The target is a bacterial protein containing a HicB-like antitoxin domain, with this sequence: MVDTAAARSALECGSEAAAAAALANGMRYVVIIEKGASSFGAYVPDLPGCAAVGETREEALRLIRKAVDLHVSSMREHGDPLPEPTSSTEYVQV

The starting binder is a nanobody, numbered sequentially along its chain rather than by an antibody scheme: QVQLQESGGGLVMTGGSLRLSCAVSGRTVSIIALAWFRQAPGKEREFVSGMLLFDGTTYSADSVKDRFTISRDKTKNTVYLQMNSLKPEDTAVYYCAATSILYPGGYFDPGNMNYWGQGTQVTVSS

Structure prediction before any mutation:
């Protein structure tokens, strides 16, 4: 059973997460992938409620892409507009 | 691979209680949500109750939300369904299911569950 701490860490940011873009209908959304103690969590800041967990970074990325795909398909089926991507990533020296 | 094993089913009189258990083993770090479904003879599998594992948020079908409670024991990798005030219409095979993804509008769609248990029979007699 996945520890909710790994998933929570992915949502709260504060790790060595690497950003990756997810493509949906010509739009690009930022994906945050966070390394936990025994797993990787992924979420999409501009699509609240989309999340995934995997044993590897690659699996977490594949699964969050699937979650985004399913969410976008559901929104289109109900006639809901896709949210504008408003998030970006930056690094700062400390 | 994640393995799910249900237990605790049985025969109970109307108005009685049962507690179902779902033992989770294997690659348990690969799941983010867990749910109970049930299937009565001749009917489609339906959602009963579910939990988001990262924050413990729970959801229940309207037909059971005052009578059934989902919970978990983090130390035992076990999720429970406490079933109170049982009715004959609660008679079904109860399944534990788990998933590695979440998205709005489909949290507990049976088609999005990655792992299923074998089921445990609950029979509520008059």
């Amino acid at each position: 059973m996945v520890d909710t701490a790994a998933a929570r860490s992915a949502l709260e940011c504060g790790s060595e997460a690497a950003a990756a873009a997810a493509l949906a209908n010509g739009m690009r959304y930022v994906v945050i992938i966070e390394k936990g103690a025994s797993s990787f969590g992924a979420y999409v800041p501009d699509l609240p409620g989309c999340a995934a967990v995997g044993e590897t970074r690659e699996e977490a990325l594949r699964l969050i892409r699937k979650a985004v795909d399913l969410h976008v398909s559901s929104m289109r089926e109900h006639g809901d507009p896709l949210p504008e991507p408003t998030s970006s990533t930056e690094y700062v020296q400390v | 691979q994640v393995q799910l094993q249900e237990s605790g089913g049985g025969l109970v009189m109307t108005g009685g209680s049962l507690r179902l258990s779902c033992a989770v083993s294997g690659r348990t770090v690969s799941i983010i949500a867990l749910a109970w479904f049930r299937q009565a003879p001749g009917k489609e599998r339906e959602f009963v109750s579910g939990m988001l594992l990262f924050d413990g948020t729970t959801y229940s079908a309207d037909s059971v939300k005052d009578r059934f409670t989902i919970s978990r024991d983090k130390t035992k990798n076990t999720v429970y369904l406490q079933m109170n005030s049982l009715k004959p219409e609660d008679t079904a095979v109860y399944y534990c299911a788990a998933t590695s993804i979440l998205y709005p509008g489909g949290y507990f769609d049976p088609g999005n569950m990655n792992y299923w248990g074998q089921g445990t029979q609950v029979t509520v007699s008059s």

The site consists of a target strand around A51 to V53, the loops at either end of it, and a neighbouring helix that carries L63, K66, A67, L70 and H71. The nanobody's CDR3 loop pairs with the strand through backbone hydrogen bonds and rests side chains on the helix. CDR1 reaches the strand and the target's E55, and parts of CDR1, CDR2 and the framework touch the target's N-terminal segment.

All structures and binding effects described here come from computation, and none has been measured in a laboratory. Each mutant is compared with the parent sequence, meaning the best design so far, and edits always refer to nanobody residues.

Q: What happens with D55T/I101V/P104A?

A: This mutant is predicted to be strongly deleterious, and it has no reliable binding pose. In the parent, I101 rests on the target's L63 and K66, P104 touches the target's G49, C50 and H71, and D55 makes no lasting contact. Two contacting side chains shrink at once, so neither can be singled out.

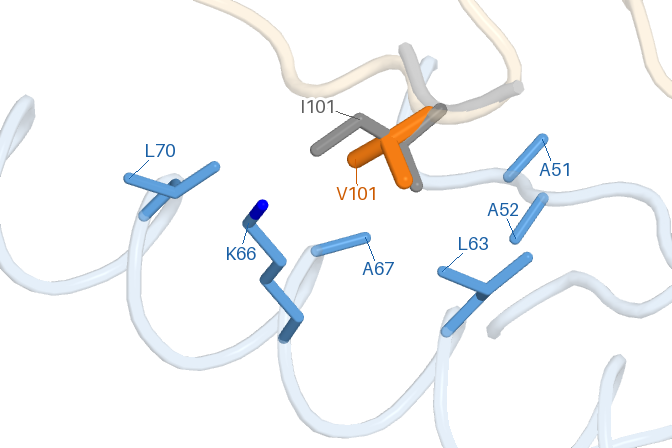
I101V is shown near target L63 and K66, with the old side chain gray, the new one orange and target residues blue. Here and below, any dashes link polar atoms that lie close in one sampled model; only those that persist from model to model count as bonds in the text.

Q: How does P104S fare by itself?

A: It too is predicted to be strongly deleterious, with no dependable pose. Proline restrains the CDR3 backbone while setting its ring against the target's G49, C50 and H71. A flexible, polar serine probably gives up both shape and packing.

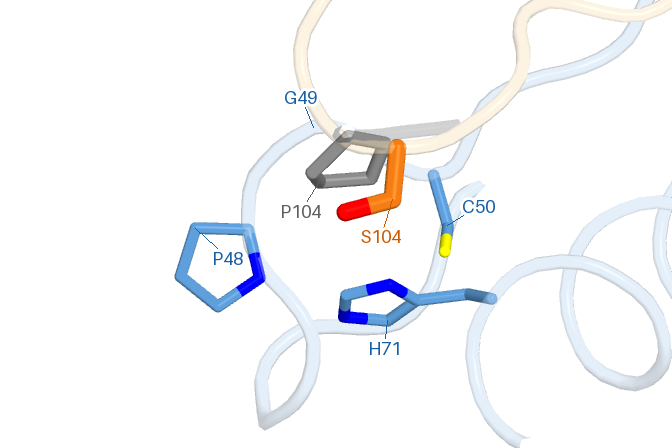
P104S, overlaid on the parent's pose, is shown with target P48, G49, C50 and H71.

Q: What does L102W do?

A: The predicted effect is strongly deleterious. L102 forms a backbone hydrogen bond with the target's A51, and with tryptophan the complex cannot be modelled with confidence. Tryptophan has the same backbone groups, so its bulky rings may be hard to accommodate beside the strand.

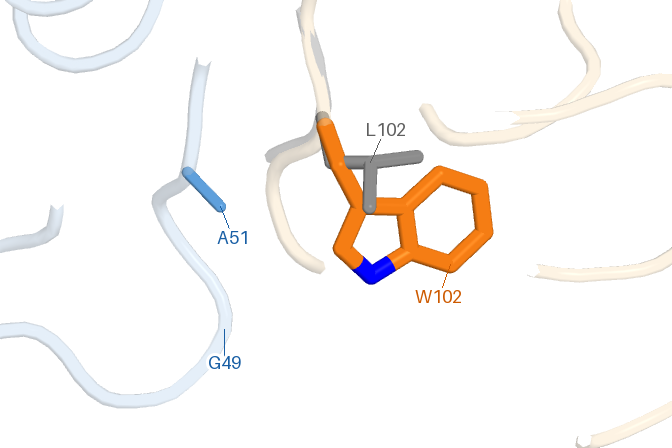
L102W is shown beside target G49 and A51.

Q: What about T28L/L102E/N112R?

A: The combination is predicted to be strongly deleterious and yields no trustworthy pose. In the parent, T28 hydrogen-bonds to the backbone of the target's M1 and V2, L102 pairs with target A51, and N112 only grazes target L70. The edits remove a hydroxyl and add two charges, and their effects cannot be separated.

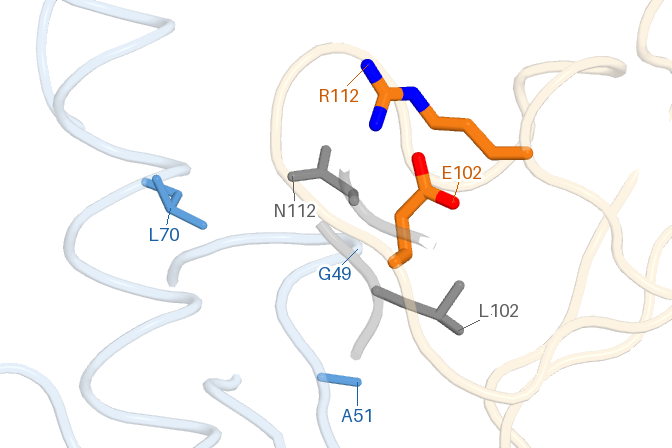
L102E and N112R are shown with target G49, A51 and L70.

Q: How does L53A/S100N/I101A compare with the parent?

A: It is predicted to be strongly deleterious, and its placement is uncertain. The alanines trim away side chains that cover the target's M1 and V2 (from L53) and its L63 and K66 (from I101). S100N alters a residue whose backbone pairs with target V53. Lost hydrophobic contact is one plausible cause.

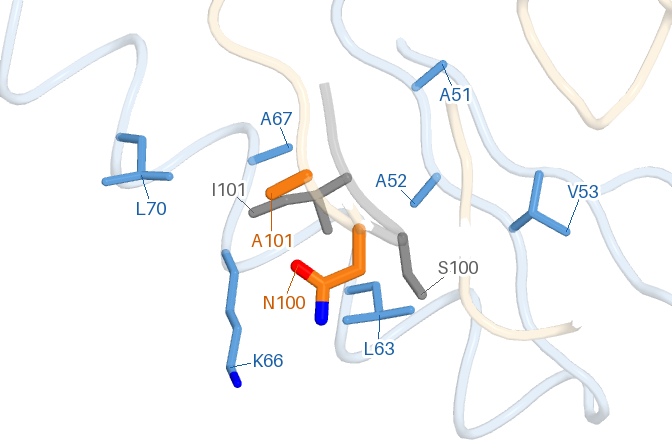
I101A and S100N are shown with target A51 to V53 and helix residues including L63 and K66.

Q: What is the effect of S30H?

A: This edit is predicted to be strongly deleterious. S30 in CDR1 hydrogen-bonds to the target's E55, while the histidine mutant finds no convincing pose. The ring may be too large for a position so close to the target.

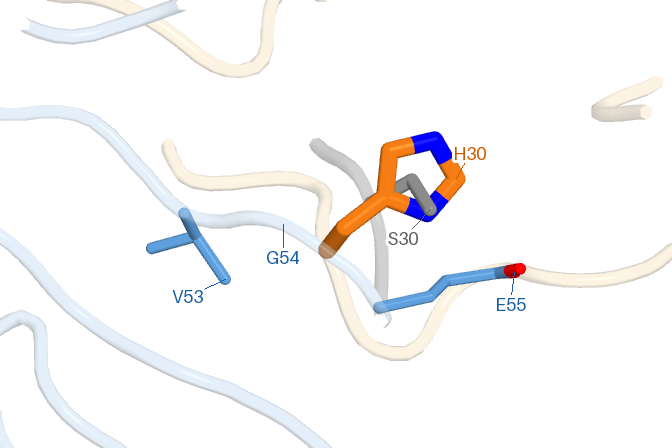
S30H is shown beside target V53, G54 and E55.

Q: What comes of L53W/I101A/G105E?

A: The prediction is strongly deleterious, again without a reliable pose. The mutant enlarges a CDR2 residue lying on the target's M1 and V2, shortens the one on target L63 and K66, and replaces a flexible CDR3 glycine that has no steady contact. Any of these could contribute.

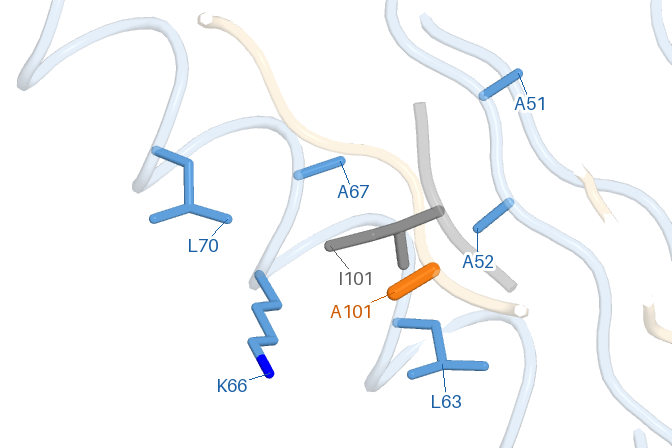
I101A, overlaid on the parent's pose, is shown with target A51, A52, L63, K66, A67 and L70.

Q: How does I31D do?

A: It is predicted to be deleterious, though less severely than the preceding mutants. I31 in CDR1 lies against the target's V2, and the aspartate version has no well-defined pose. A carboxylate is probably a poor substitute at this nonpolar contact.

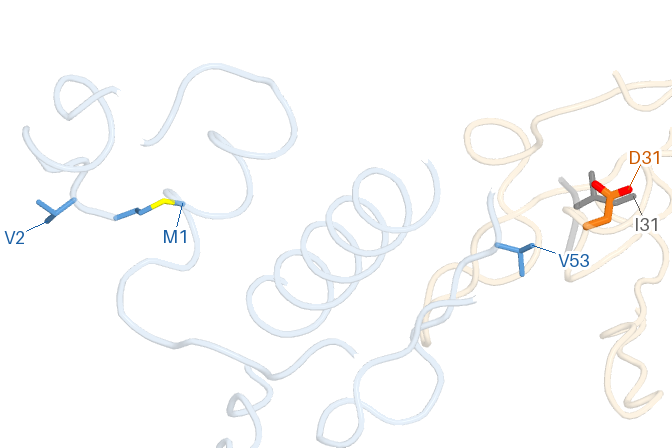
I31D is shown with target M1, V2 and V53.

Q: What does S100K change?

A: S100K is predicted to be beneficial, and this mutant becomes the parent sequence. Lysine keeps the backbone hydrogen bond to the target's V53, lays its side chain along target V53 and L63, and forms a salt bridge with target E59. Its long hydrocarbon stem and charged tip seem well matched to a nonpolar patch with an acid at its edge. The binder's S30 also gains packing against target E55.

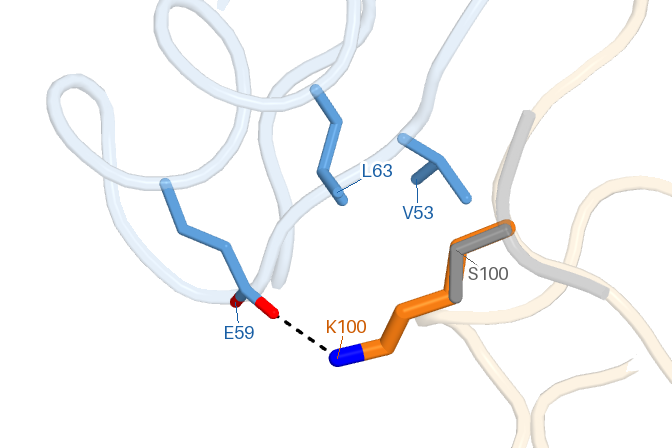
S100K is shown with target V53, E59 and L63.

Q: What happens with S30A?

A: The edit is predicted to be beneficial and joins S100K in the parent sequence. Where serine touched the target's E55, alanine sits on target V53, which likely suits a small nonpolar group. CDR1 contacts rearrange around it: T28 now lies against target S38 and E55, while R27 loses its salt bridge to E55 and V29 leaves target S39. That salt bridge is evidently dispensable in this model.

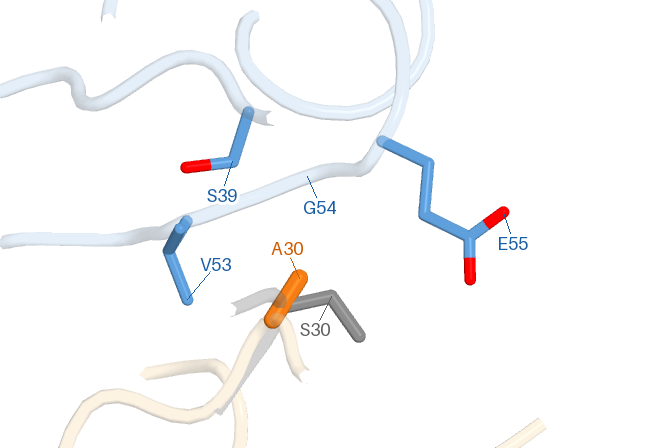
S30A is shown with target S39, V53, G54 and E55.

Q: How does I101V/Y103H/Y107Q fare?

A: It is predicted to be strongly deleterious. V101 touches the target's L63 and A67 but misses K66. H103 gains a backbone hydrogen bond to target G49 and keeps A67 and L70, but loses the tyrosine's contact with H71. Q107 no longer reaches target G49, and P104 leaves target C50. The lost packing may outweigh the new bond.

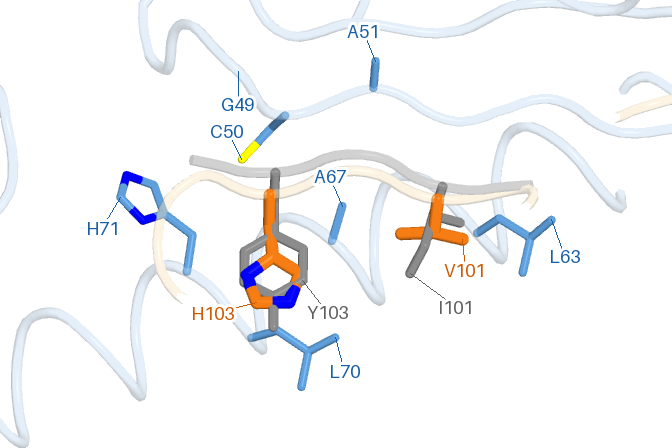
Y103H and I101V, with the parent overlaid on the new pose, are shown near target G49, L63, A67, L70 and H71.

Q: And L53A/K100E/L102G?

A: This set is predicted to be strongly deleterious, with no credible pose. L53 has no lasting target contact in the current parent. K100E turns the partner of the target's E59 into a like charge, and L102G loosens the backbone that pairs with target A51. Either could disrupt CDR3 binding.

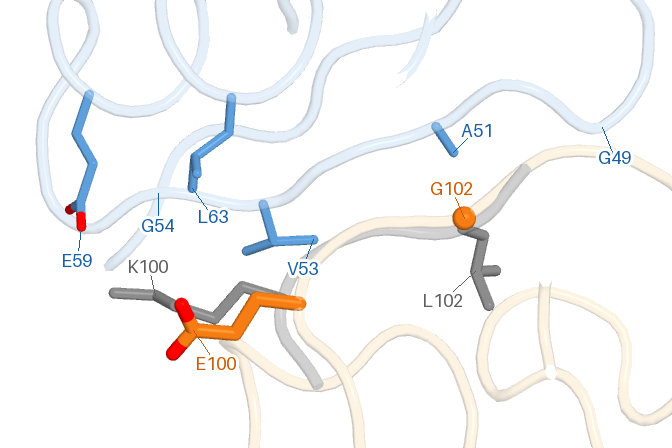
K100E and L102G are shown near target A51, V53, E59 and L63.

Q: What does L102I do on its own?

A: It is predicted to be deleterious. Isoleucine keeps the backbone bond to the target's A51 and adds packing on it, and I101 gains target A52, while T28 loses target S38. These contacts do not readily explain the decline.

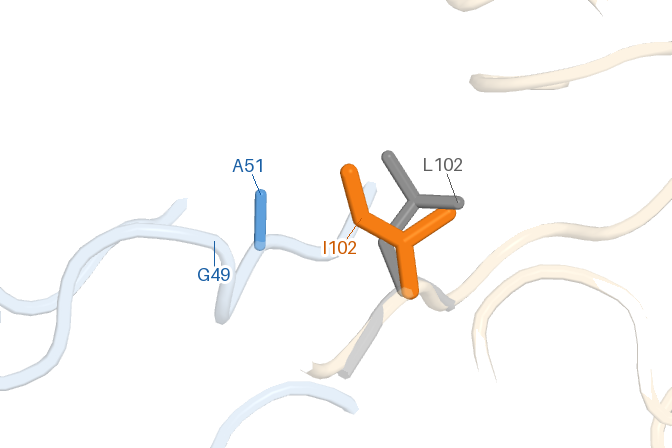
L102I is shown beside target G49 and A51.

Q: What results from I32F/L102D/Y103F?

A: The mutant is predicted to be strongly deleterious and cannot be placed reliably. I32 fits against the target's A51, A52 and V53, where phenylalanine may be too bulky. L102D adds a charge beside target A51, and Y103F removes the hydroxyl from a residue lying on target A67, L70 and H71. The individual effects remain unresolved.

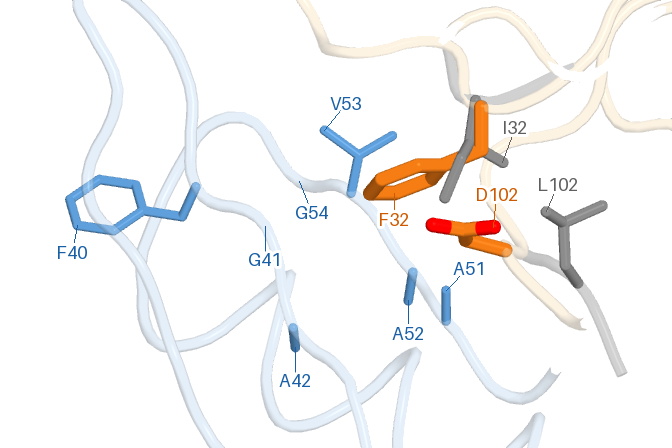
L102D and I32F, overlaid on the parent's pose, are shown with target F40 to A42 and A51 to G54.

Q: How does T28M/A30S/L102F compare?

A: Its predicted effect is strongly deleterious. M28 loses the threonine's contacts with the target's S38 and E55, and S30 only brushes target V53 and E55. F102 retains the backbone bond to target A51, but Y103 leaves target A67 and Y107 leaves target G49. A new hydrogen bond from R27 to the backbone of target S38 apparently cannot offset the looser fit.

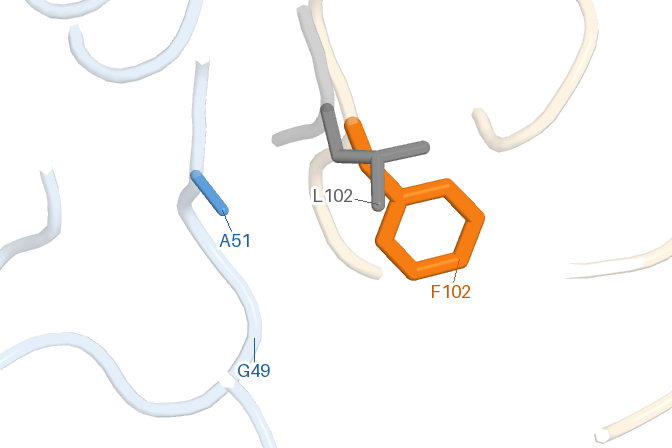
L102F, with the parent overlaid on the new pose, is shown beside target G49 and A51.

Q: What about K100S/I101V/P104A?

A: This mutant is predicted to be strongly deleterious, and its pose shifts. S100 keeps the backbone bond to the target's V53 but loses the lysine's packing and salt bridge. V101 trades target K66 for A67, and A104 exchanges the proline's packing for a backbone hydrogen bond to target H71. T28 and Y103 lose contacts too. R27 forms salt bridges with target E55 and E59, yet these do not seem to replace the CDR3 packing.

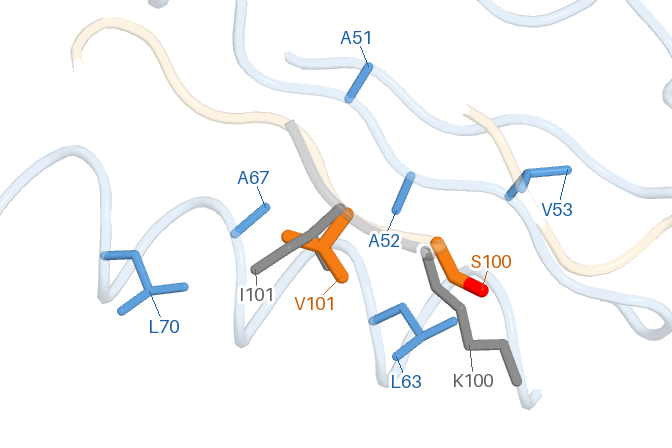
I101V and K100S, with the parent overlaid on the new pose, are shown near target V53, L63, A67 and L70.

Q: What is the outcome of I32V/K100G/N112A?

A: It is predicted to be strongly deleterious, leaving the pose in doubt. I32V shortens a side chain on the target strand, and K100G removes the one reaching target L63 and E59. N112 hardly meets target L70, so the first two edits are the likelier causes.

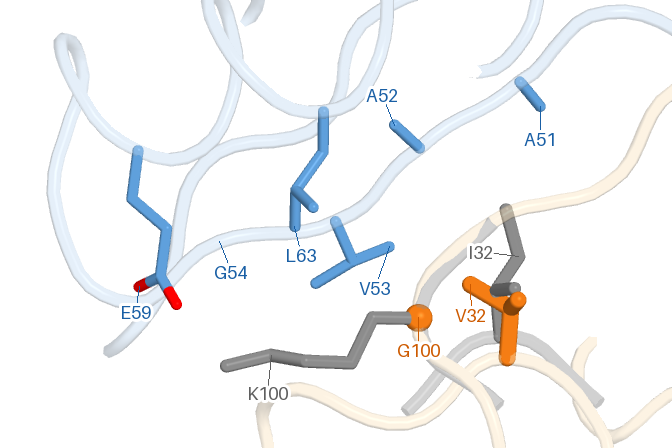
K100G and I32V are shown with target A51 to G54, E59 and L63.

Q: How does I101Y/L102I/Y107E fare?

A: The combination is predicted to be beneficial and becomes the parent sequence. Y101 keeps the target's L63 and K66 and also covers A52, A67 and L70, spanning strand and helix. I102 pairs with and packs against target A51, while E107 gives up target G49 and P104 loses target C50. Since L102I alone was unfavorable, the broad tyrosine ring is a plausible source of the gain, although no mutant isolates it.

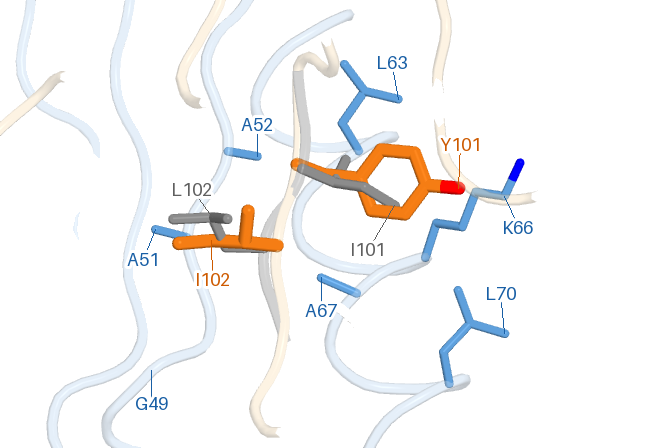
I101Y and L102I are shown with target G49, A51, A52, L63, K66, A67 and L70.

Q: What happens with A30P/Y101G/Y103S?

A: The prediction is strongly deleterious, and no reliable pose emerges. Y101G and Y103S strip away two rings that together cover the target helix from L63 to H71. A30P also constrains CDR1 where it meets target V53 and G54. The lost aromatic surface is a likely factor, but proline may contribute.

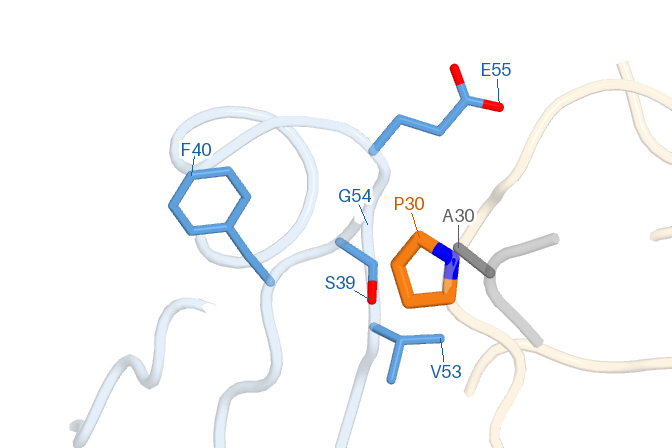
A30P, overlaid on the parent's pose, is shown with target S39, F40, V53, G54 and E55.

The best design overall carries S30A/S100K/I101Y/L102I/Y107E. It is predicted to be a large improvement on the start, with a confidently modelled interface, and has this sequence: QVQLQESGGGLVMTGGSLRLSCAVSGRTVAIIALAWFRQAPGKEREFVSGMLLFDGTTYSADSVKDRFTISRDKTKNTVYLQMNSLKPEDTAVYYCAATKYIYPGGEFDPGNMNYWGQGTQVTVSS

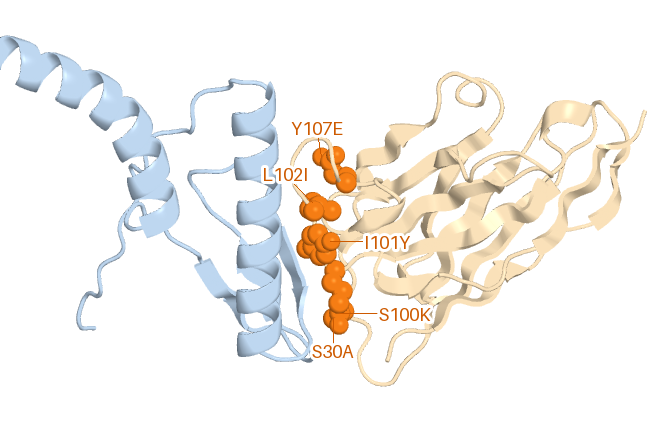
The whole final complex is shown with the target pale blue, the binder pale orange and the side chains that differ from the start as orange spheres.

For this target, the predictions favor a CDR3 that pairs with the strand, through the backbones of binder positions 100 and 102, while covering the adjacent helix. They favor lysine at 100 to reach target L63 and E59, tyrosine at 101 across strand and helix, tyrosine at 103 on target L70 and H71, and proline at 104 against target G49 and H71. Position 102 appears to suit a medium aliphatic residue, with isoleucine succeeding only alongside other edits. In CDR1, the preferred design has alanine at 30 and isoleucine at 32 on the strand, and threonine at 28 beside target S38 and E55.

The predictions disfavor histidine at 30, aspartate at 31, tryptophan at 102 and serine at 104. Mutants that shrink position 101, replace K100 or put an acid at 102 also fare poorly, although that evidence comes only from combined edits.